A methionine on a helix of the target, a DUF2493 domain-containing protein, lies amid hydrophobic side chains from a 63-residue helical minibinder.

Target sequence: MQKKRREKAVKLAIVGSRTMGEEFYELLEKNVPNGVTTILSGGAKGADSLARRVAQERKIPLEEILPNYKIFGKMAPIVRNREIVQKADLVLCLWDGASPGTRNVIALCMELNKPFQLLEPEL

Starting binder: SRIRRLRRRLERILREYGDSEEARENAEWILGVGREFPHVSEDRLVRVYRSAARILERLRRRQ

Computed backbone of the complex, before any changes:
Amino acid sequence: MQKKRREKAVKLAIVGSRTMGEEFYELLEKNVPNGVTTILSGGAKGADSLARRVAQERKIPLEEILPNYKIFGKMAPIVRNREIVQKADLVLCLWDGASPGTRNVIALCMELNKPFQLLEPEL
Amino acid sequence: SRIRRLRRRLERILREYGDSEEARENAEWILGVGREFPHVSEDRLVRVYRSAARILERLRRRQ
């Protein structure tokens, strides 16, 4: 039964600014490729809530990677962002042009040569 | 070149957003990614510069 072999795991990180509200859902959803087996997110609000909604609507497992302040203190968001980028096969970024956290993720994708797409809001 | 045109577009955004420290800061950061990450391909830099310019331009229109 060759067609029933386990499909290759494809991890999509969805990251972005806390200011990305529900009006950006359609932009995000139409850019999610076929074949994603896990969605990774940071577990916060904004873009991370949109990631949660995409996972629910497409019935894709969601893995939320939370900052560990007990271990890493004020570096916890940066360590968490590196873990997300390292785990992902592709990163979709919803950036409001201001968020330093999302800027950090873009920088990590550049540093680690990780495939990513910076999504452009429609106006 | 394409990179030069996109960098000039970002430089114009920087001049036009003189009273918005956040937008200026982000445009300055993006202008530097080619120097900070020299291993990144030209195609990738073009996409990053283009997307960033469009995002920052749209950020101003919402104010």

That methionine is the target's Met110. The binder meets the target through its second helix, its third helix and the loop between them. All structures and binding effects described here are computed, and none is measured.

## Round 1: Asn26

What does N26E do in the binder's second helix? It is predicted to be very damaging. Binder Asn26 rests against target Trp95 and Ala98 and hydrogen-bonds to Arg103 and the Gly97 backbone, whereas the variant cannot be placed reliably. Glutamate is longer and lacks the amide's hydrogen-bond donor, which may outweigh any attraction to arginine.

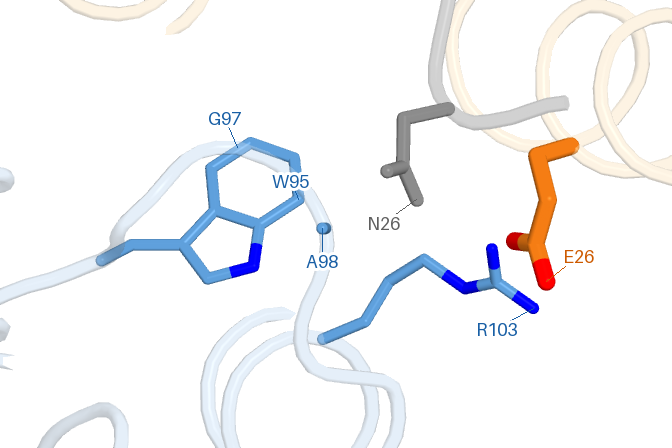
N26E overlaid on the earlier pose, with the old side chain gray, the new one orange, and target Trp95, Gly97, Ala98 and Arg103 blue. The close-ups each come from a single predicted structure, whose polar contacts are dashed; some don't hold up in repeat predictions, and the text doesn't count them.

## Round 2: Asn26, Leu45 and Val48

How does N26D fare alongside L45Q and V48T in the third helix? The trio underperforms badly in silico, leaving no dependable pose. Aspartate keeps asparagine's size but loses its donor, while the other mutations add polarity near target Met110 and Phe116. Any of them could be responsible.

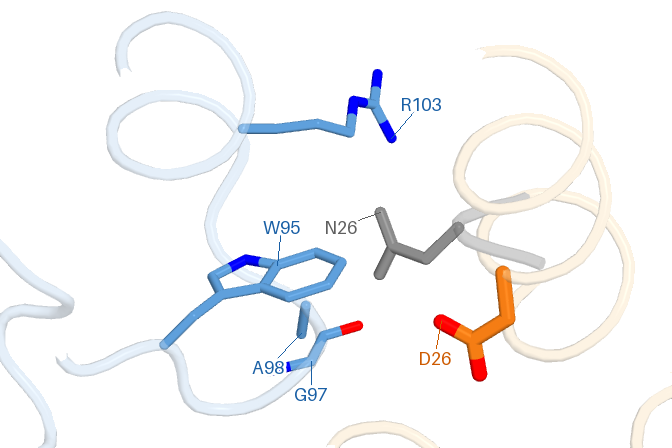
N26D superimposed on the earlier pose beside target Trp95, Gly97, Ala98 and Arg103.

## Round 3: Val33

What comes of V33L in the second helix? It brings a large predicted gain and is carried forward. Both side chains touch target Met110, and binder Trp29 loses its contact with target Ala107, so the contacts alone do not explain the gain. The longer leucine may fit the methionine more snugly.

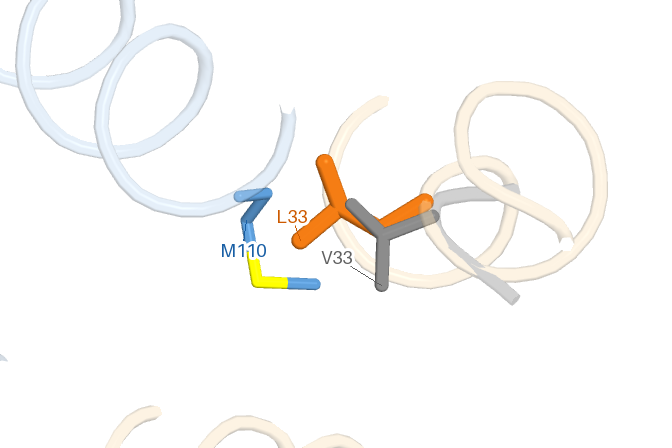
V33L beside target Met110.

## Round 4: Tyr17, Trp29 and Val40

What happens with Y17L, W29F and V40Y together? The combination outperforms the best design so far in silico, and all three mutations stay. In the binder's second helix, Phe29 keeps tryptophan's contacts with target Arg103 and Ile106 and adds Ala107. In the loop, Tyr40 still meets target Met110 but also reaches Asn113 and Phe116 and hydrogen-bonds to the Lys114 backbone. Position 17, in the first helix, has no lasting target contact either way. Contacts also shift elsewhere, and no single mutation can be credited.

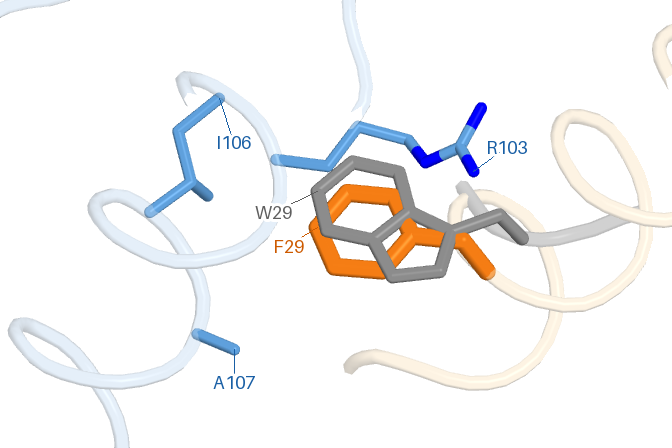
W29F with target Arg103, Ile106 and Ala107.

## Round 5: Glu22

Does reversing a second-helix charge with E22K matter? It gives a large predicted loss. Binder Glu22 only grazes target Arg103, and lysine finds no steady partner. Binder Asn26 gains contacts, while Phe29 loses target Ile106. A positive charge near the arginine may be unfavorable, though the contacts leave the cause unclear.

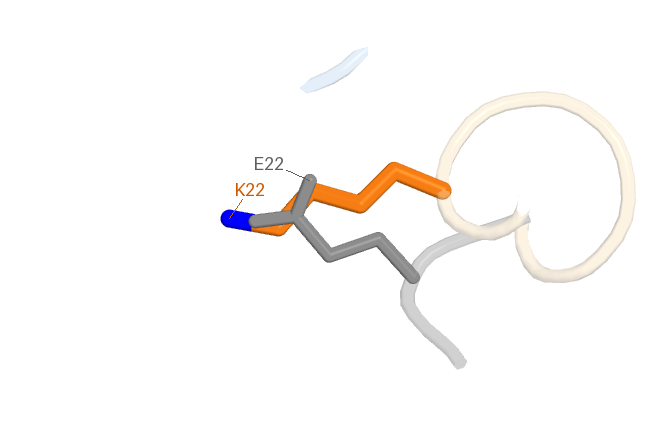
E22K, with no target residue near enough to be drawn.

## Round 6: Phe29, His39 and Arg58

Where do F29N, H39N and R58I lead? Together they are predicted to be highly damaging, and the binder's placement becomes uncertain. They remove the ring lying against target Ile106, the loop histidine that hydrogen-bonds to the backbone of target Met110 and Glu111, and the third-helix arginine paired with target Glu122. Their effects cannot be separated.

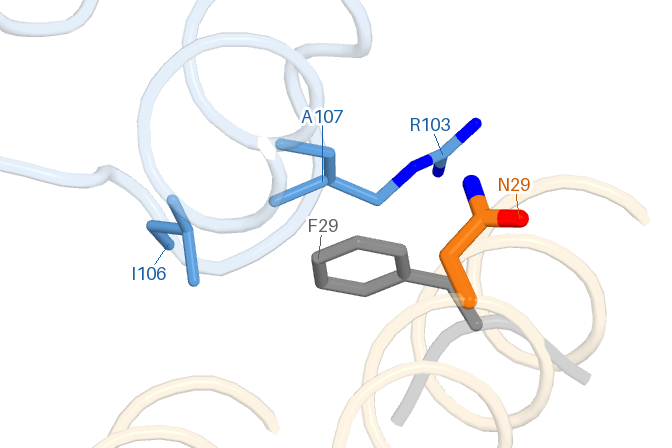
F29N laid over the earlier pose near target Arg103, Ile106 and Ala107.

## Round 7: Leu33

How does the second helix respond to L33E? The predicted loss is large. Binder Leu33 sits against target Met110, and with glutamate no convincing complex emerges. Burying a carboxylate against this nonpolar surface probably costs it its surrounding water with little in return.

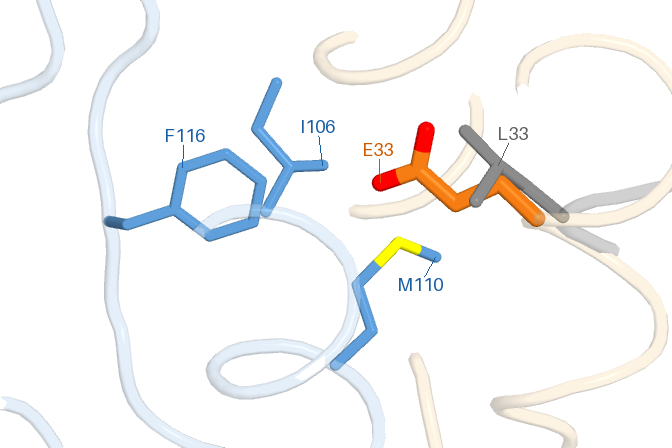
L33E overlaid on the earlier pose among target Ile106, Met110 and Phe116.

## Round 8: Arg58

What about R58W, late in the third helix? It is predicted to be advantageous and joins the best design so far. Binder Arg58 forms a salt bridge with target Glu122 and hydrogen-bonds to the backbone of Glu120 and Pro121. Tryptophan instead lies against target Phe24, Asp96 and Pro121, and binder Arg61 now reaches target Leu123. A broad ring against phenylalanine and proline may be worth more than polar bonds that compete with water.

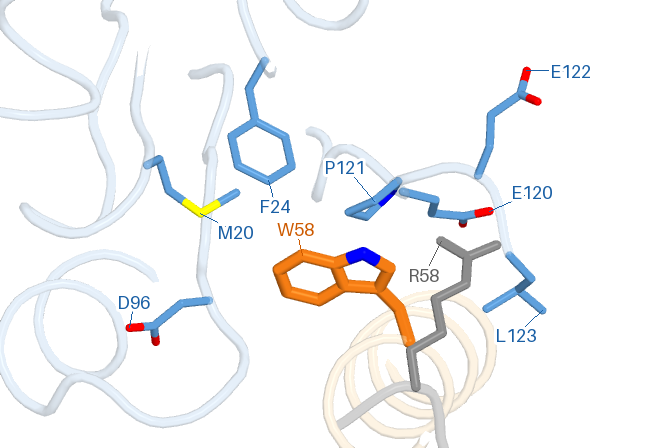
R58W with nearby target residues, including Phe24, Asp96, Pro121 and Glu122.

## Round 9: Ile55

What does moving a side-chain branch do in I55L? This third-helix variant underperforms sharply in silico. Leucine keeps target Trp95 but trades Leu118 for Pro121, while binder Trp58 and Leu59 lose target Asp96 and Gly97, respectively. Since the isomers are similarly hydrophobic, shape is the likely cause.

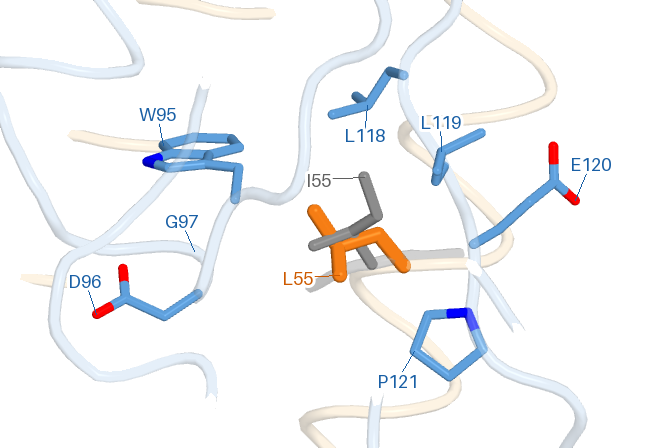
I55L amid target residues including Trp95, Leu118 and Pro121.

## Round 10: Ser51

How does S51N fare in the middle of the third helix? It is predicted to be severely damaging. Binder Ser51 tucks against target Leu118 and hydrogen-bonds to Glu120, but the variant has no trustworthy pose. Asparagine is also polar, so its extra bulk may be the problem.

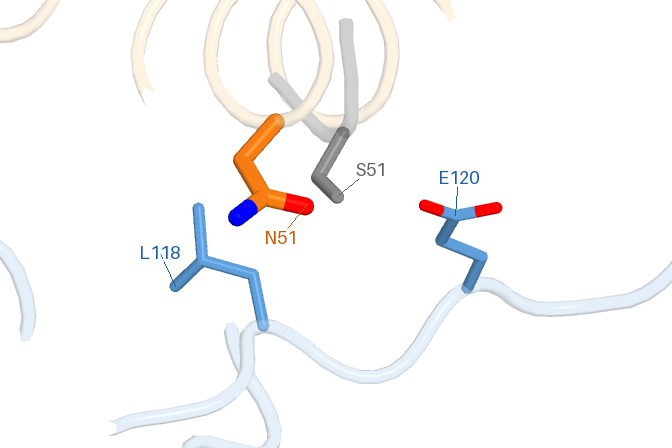
S51N superimposed on the earlier pose beside target Leu118 and Glu120.

## Round 11: Ile30

What follows from trimming the second helix's isoleucine with I30V? The mutation is predicted to be tolerated, with about the same result, and is not kept. Valine only brushes target Trp95, where isoleucine makes firm contact, and binder Phe29 loses target Ala107. This position appears to allow some slack.

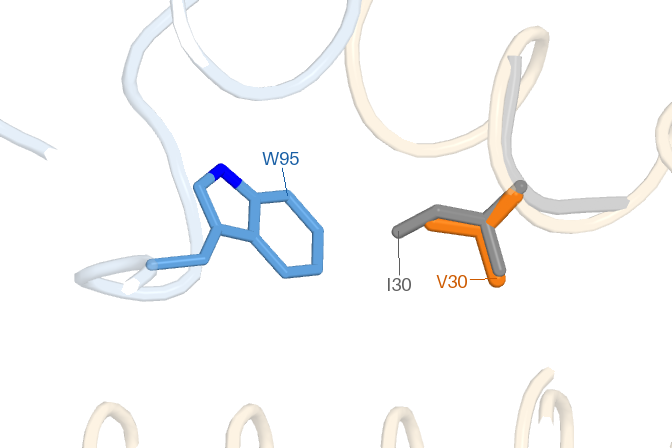
I30V next to target Trp95.

## Round 12: Arg54

What is the effect of R54I in the third helix? A large predicted loss results. Binder Arg54 lies along target Glu120 and forms a salt bridge with it. Isoleucine cannot supply that charge pairing, which may be why the variant cannot be positioned with confidence.

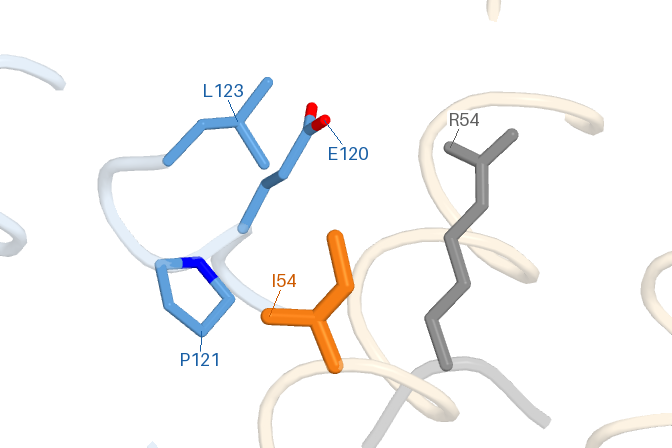
R54I laid over the earlier pose near target Glu120, Pro121 and Leu123.

## Round 13: Leu56

And L56R, on the same helix? It underperforms heavily in silico. Arginine keeps leucine's contact with target Gly97 and adds a hydrogen bond to the Asp96 backbone. Elsewhere some contacts appear, but binder Phe29 and Phe37 lose target Ala107, and binder Ile30 loses target Trp95. Accommodating the long, charged side chain may disturb the wider packing.

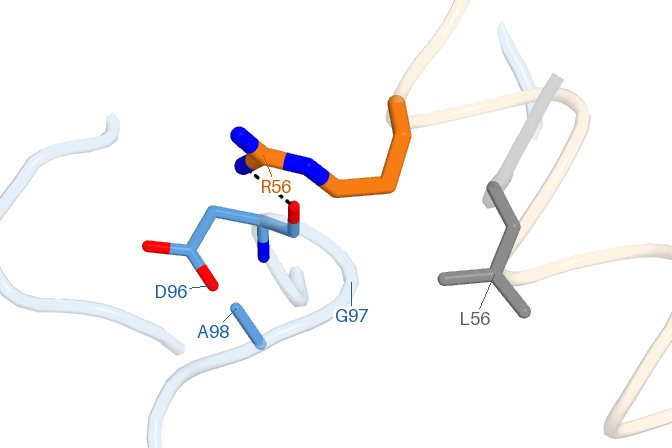
L56R beside target Asp96, Gly97 and Ala98.

## Round 14: Phe37

Does F37Y in the binder's loop change anything? It is predicted to be tolerated without a clear gain, so phenylalanine stays. Either ring covers target Ala107, Met110 and Glu111, suggesting room for the hydroxyl. Binder His39 gains contacts with target Glu111 and Asn113, to no evident benefit.

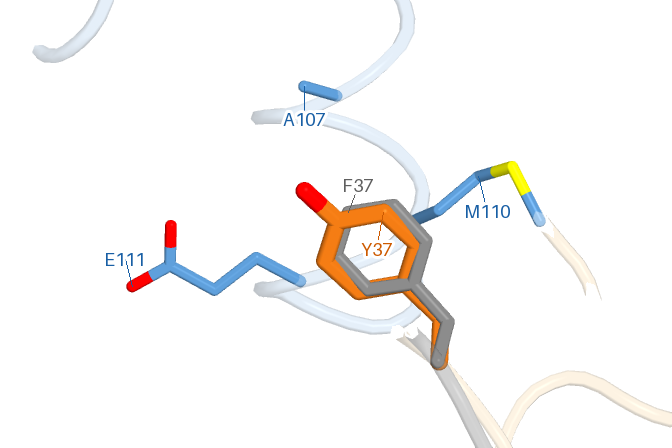
F37Y with target Ala107, Met110 and Glu111.

## Round 15: Tyr40, Trp58 and Leu59

How do Y40P, W58F and L59A perform together? They produce a large predicted loss. Binder Pro40 still meets target Met110, binder Phe58 exchanges target Asp96 for Leu123, and binder Ala59 gives up target Gly97. The binder's Leu33 and Phe37 also lose target Met110. Proline may reshape the loop, or the smaller side chains may leave gaps, but this round cannot distinguish the two.

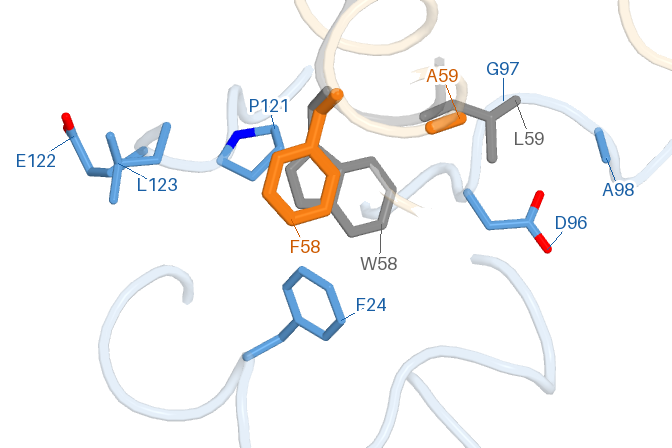
W58F and L59A near target residues including Phe24, Asp96, Gly97, Pro121 and Leu123.

## Round 16: Arg61

What does R61E do near the binder's C-terminus? It is predicted to be strongly damaging. Binder Arg61 rests on target Leu123, which glutamate scarcely reaches. That change seems small for such an outcome, so repulsion from nearby target Glu120 and Glu122 may contribute.

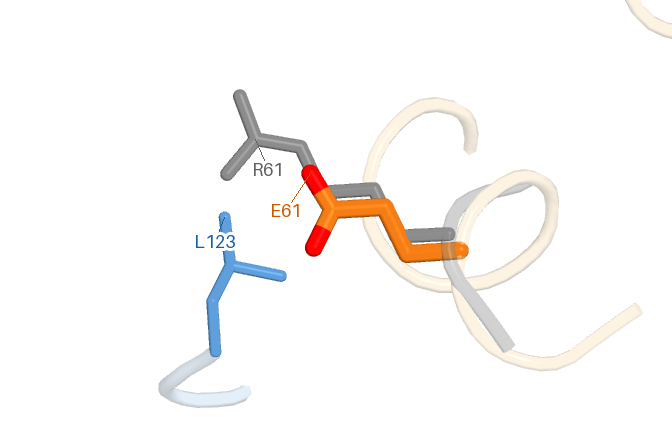
R61E beside target Leu123.

## Round 17: Phe29

How does F29K play out in the second helix? The variant underperforms by a wide margin in silico. Binder Phe29 spans target Arg103, Ile106 and Ala107, whereas lysine yields no reliable arrangement. Losing the ring and placing a positive charge beside arginine are both plausible causes.

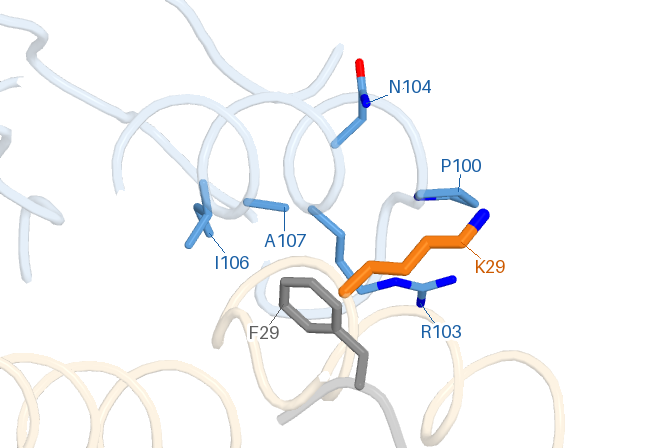
F29K overlaid on the earlier pose near target residues including Arg103, Ile106 and Ala107.

## Round 18: Asn26, Phe37 and Ile55

What results from combining N26S, F37K and I55R? The predicted loss is steep, and no pose is convincing. Serine shortens the binder side chain that links target Gly97 and Arg103, while charged groups replace hydrophobic ones facing target Met110, Trp95 and Leu118. Each could contribute.

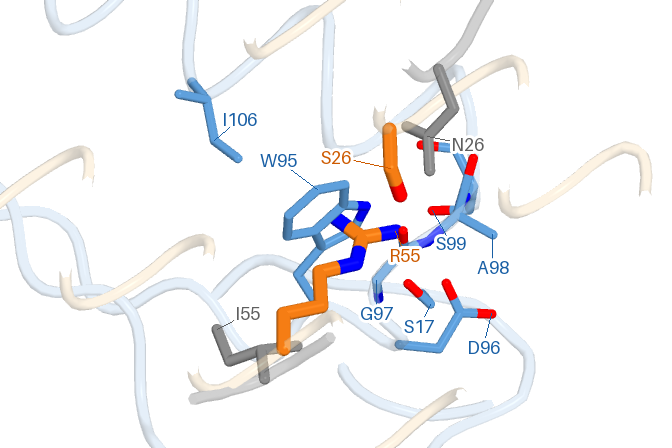
I55R and N26S superimposed on the earlier pose around target Trp95, Asp96, Gly97 and Ala98.

## Round 19: Phe37 alone

What does F37K do by itself? Even alone, it is predicted to be very damaging. Lysine gives up the ring's contacts with target Ala107 and Met110 and only skims Glu111. Binder Leu33 and His39 also lose their hold on the methionine, although Arg44 gains contacts. The ring probably helps seat the whole loop.

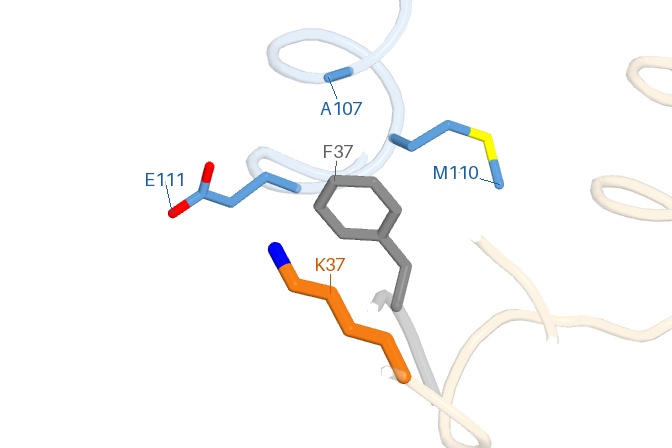
F37K with target Ala107, Met110 and Glu111.

## The resulting design

The best design overall carries Y17L, W29F, V33L, V40Y and R58W. It far outperforms the start in silico, and its interface is predicted with confidence.

Final binder: SRIRRLRRRLERILRELGDSEEARENAEFILGLGREFPHYSEDRLVRVYRSAARILEWLRRRQ

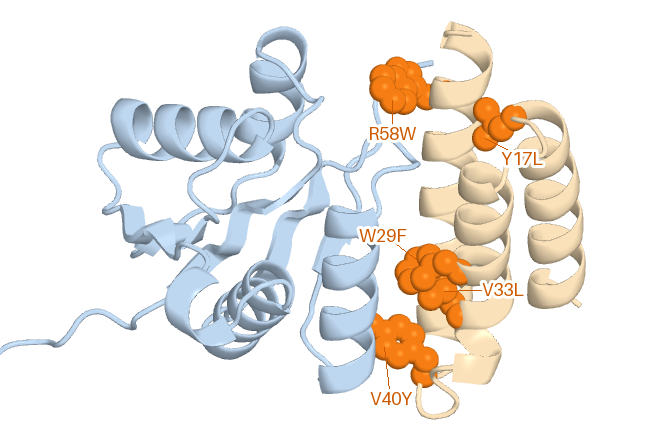
The whole final complex, with the target pale blue, the binder pale orange and the side chains that differ from the start as orange spheres.

## What does this target want from a binder?

Along the target helix bearing Met110, the predictions favor hydrophobic cover: leucine at binder position 33 and aromatic rings at 29 and 37, with phenylalanine or tyrosine serving at 37. Tyrosine at 40, like phenylalanine over tryptophan at 29, is supported only as part of a combination.

Around target Trp95, Leu118 and Pro121, they favor particular shapes: isoleucine over leucine at binder position 55, leucine over arginine at 56, and tryptophan at 58, reaching target Phe24. Position 30 accepts isoleucine or valine.

The favored polar residues are binder Asn26, linking target Gly97 and Arg103, and binder Ser51 and Arg54, both engaging target Glu120. The predictions argue against reversing the charges of binder Glu22 or Arg61, putting charges at 29, 33, 37 or 56, or enlarging Ser51 to asparagine.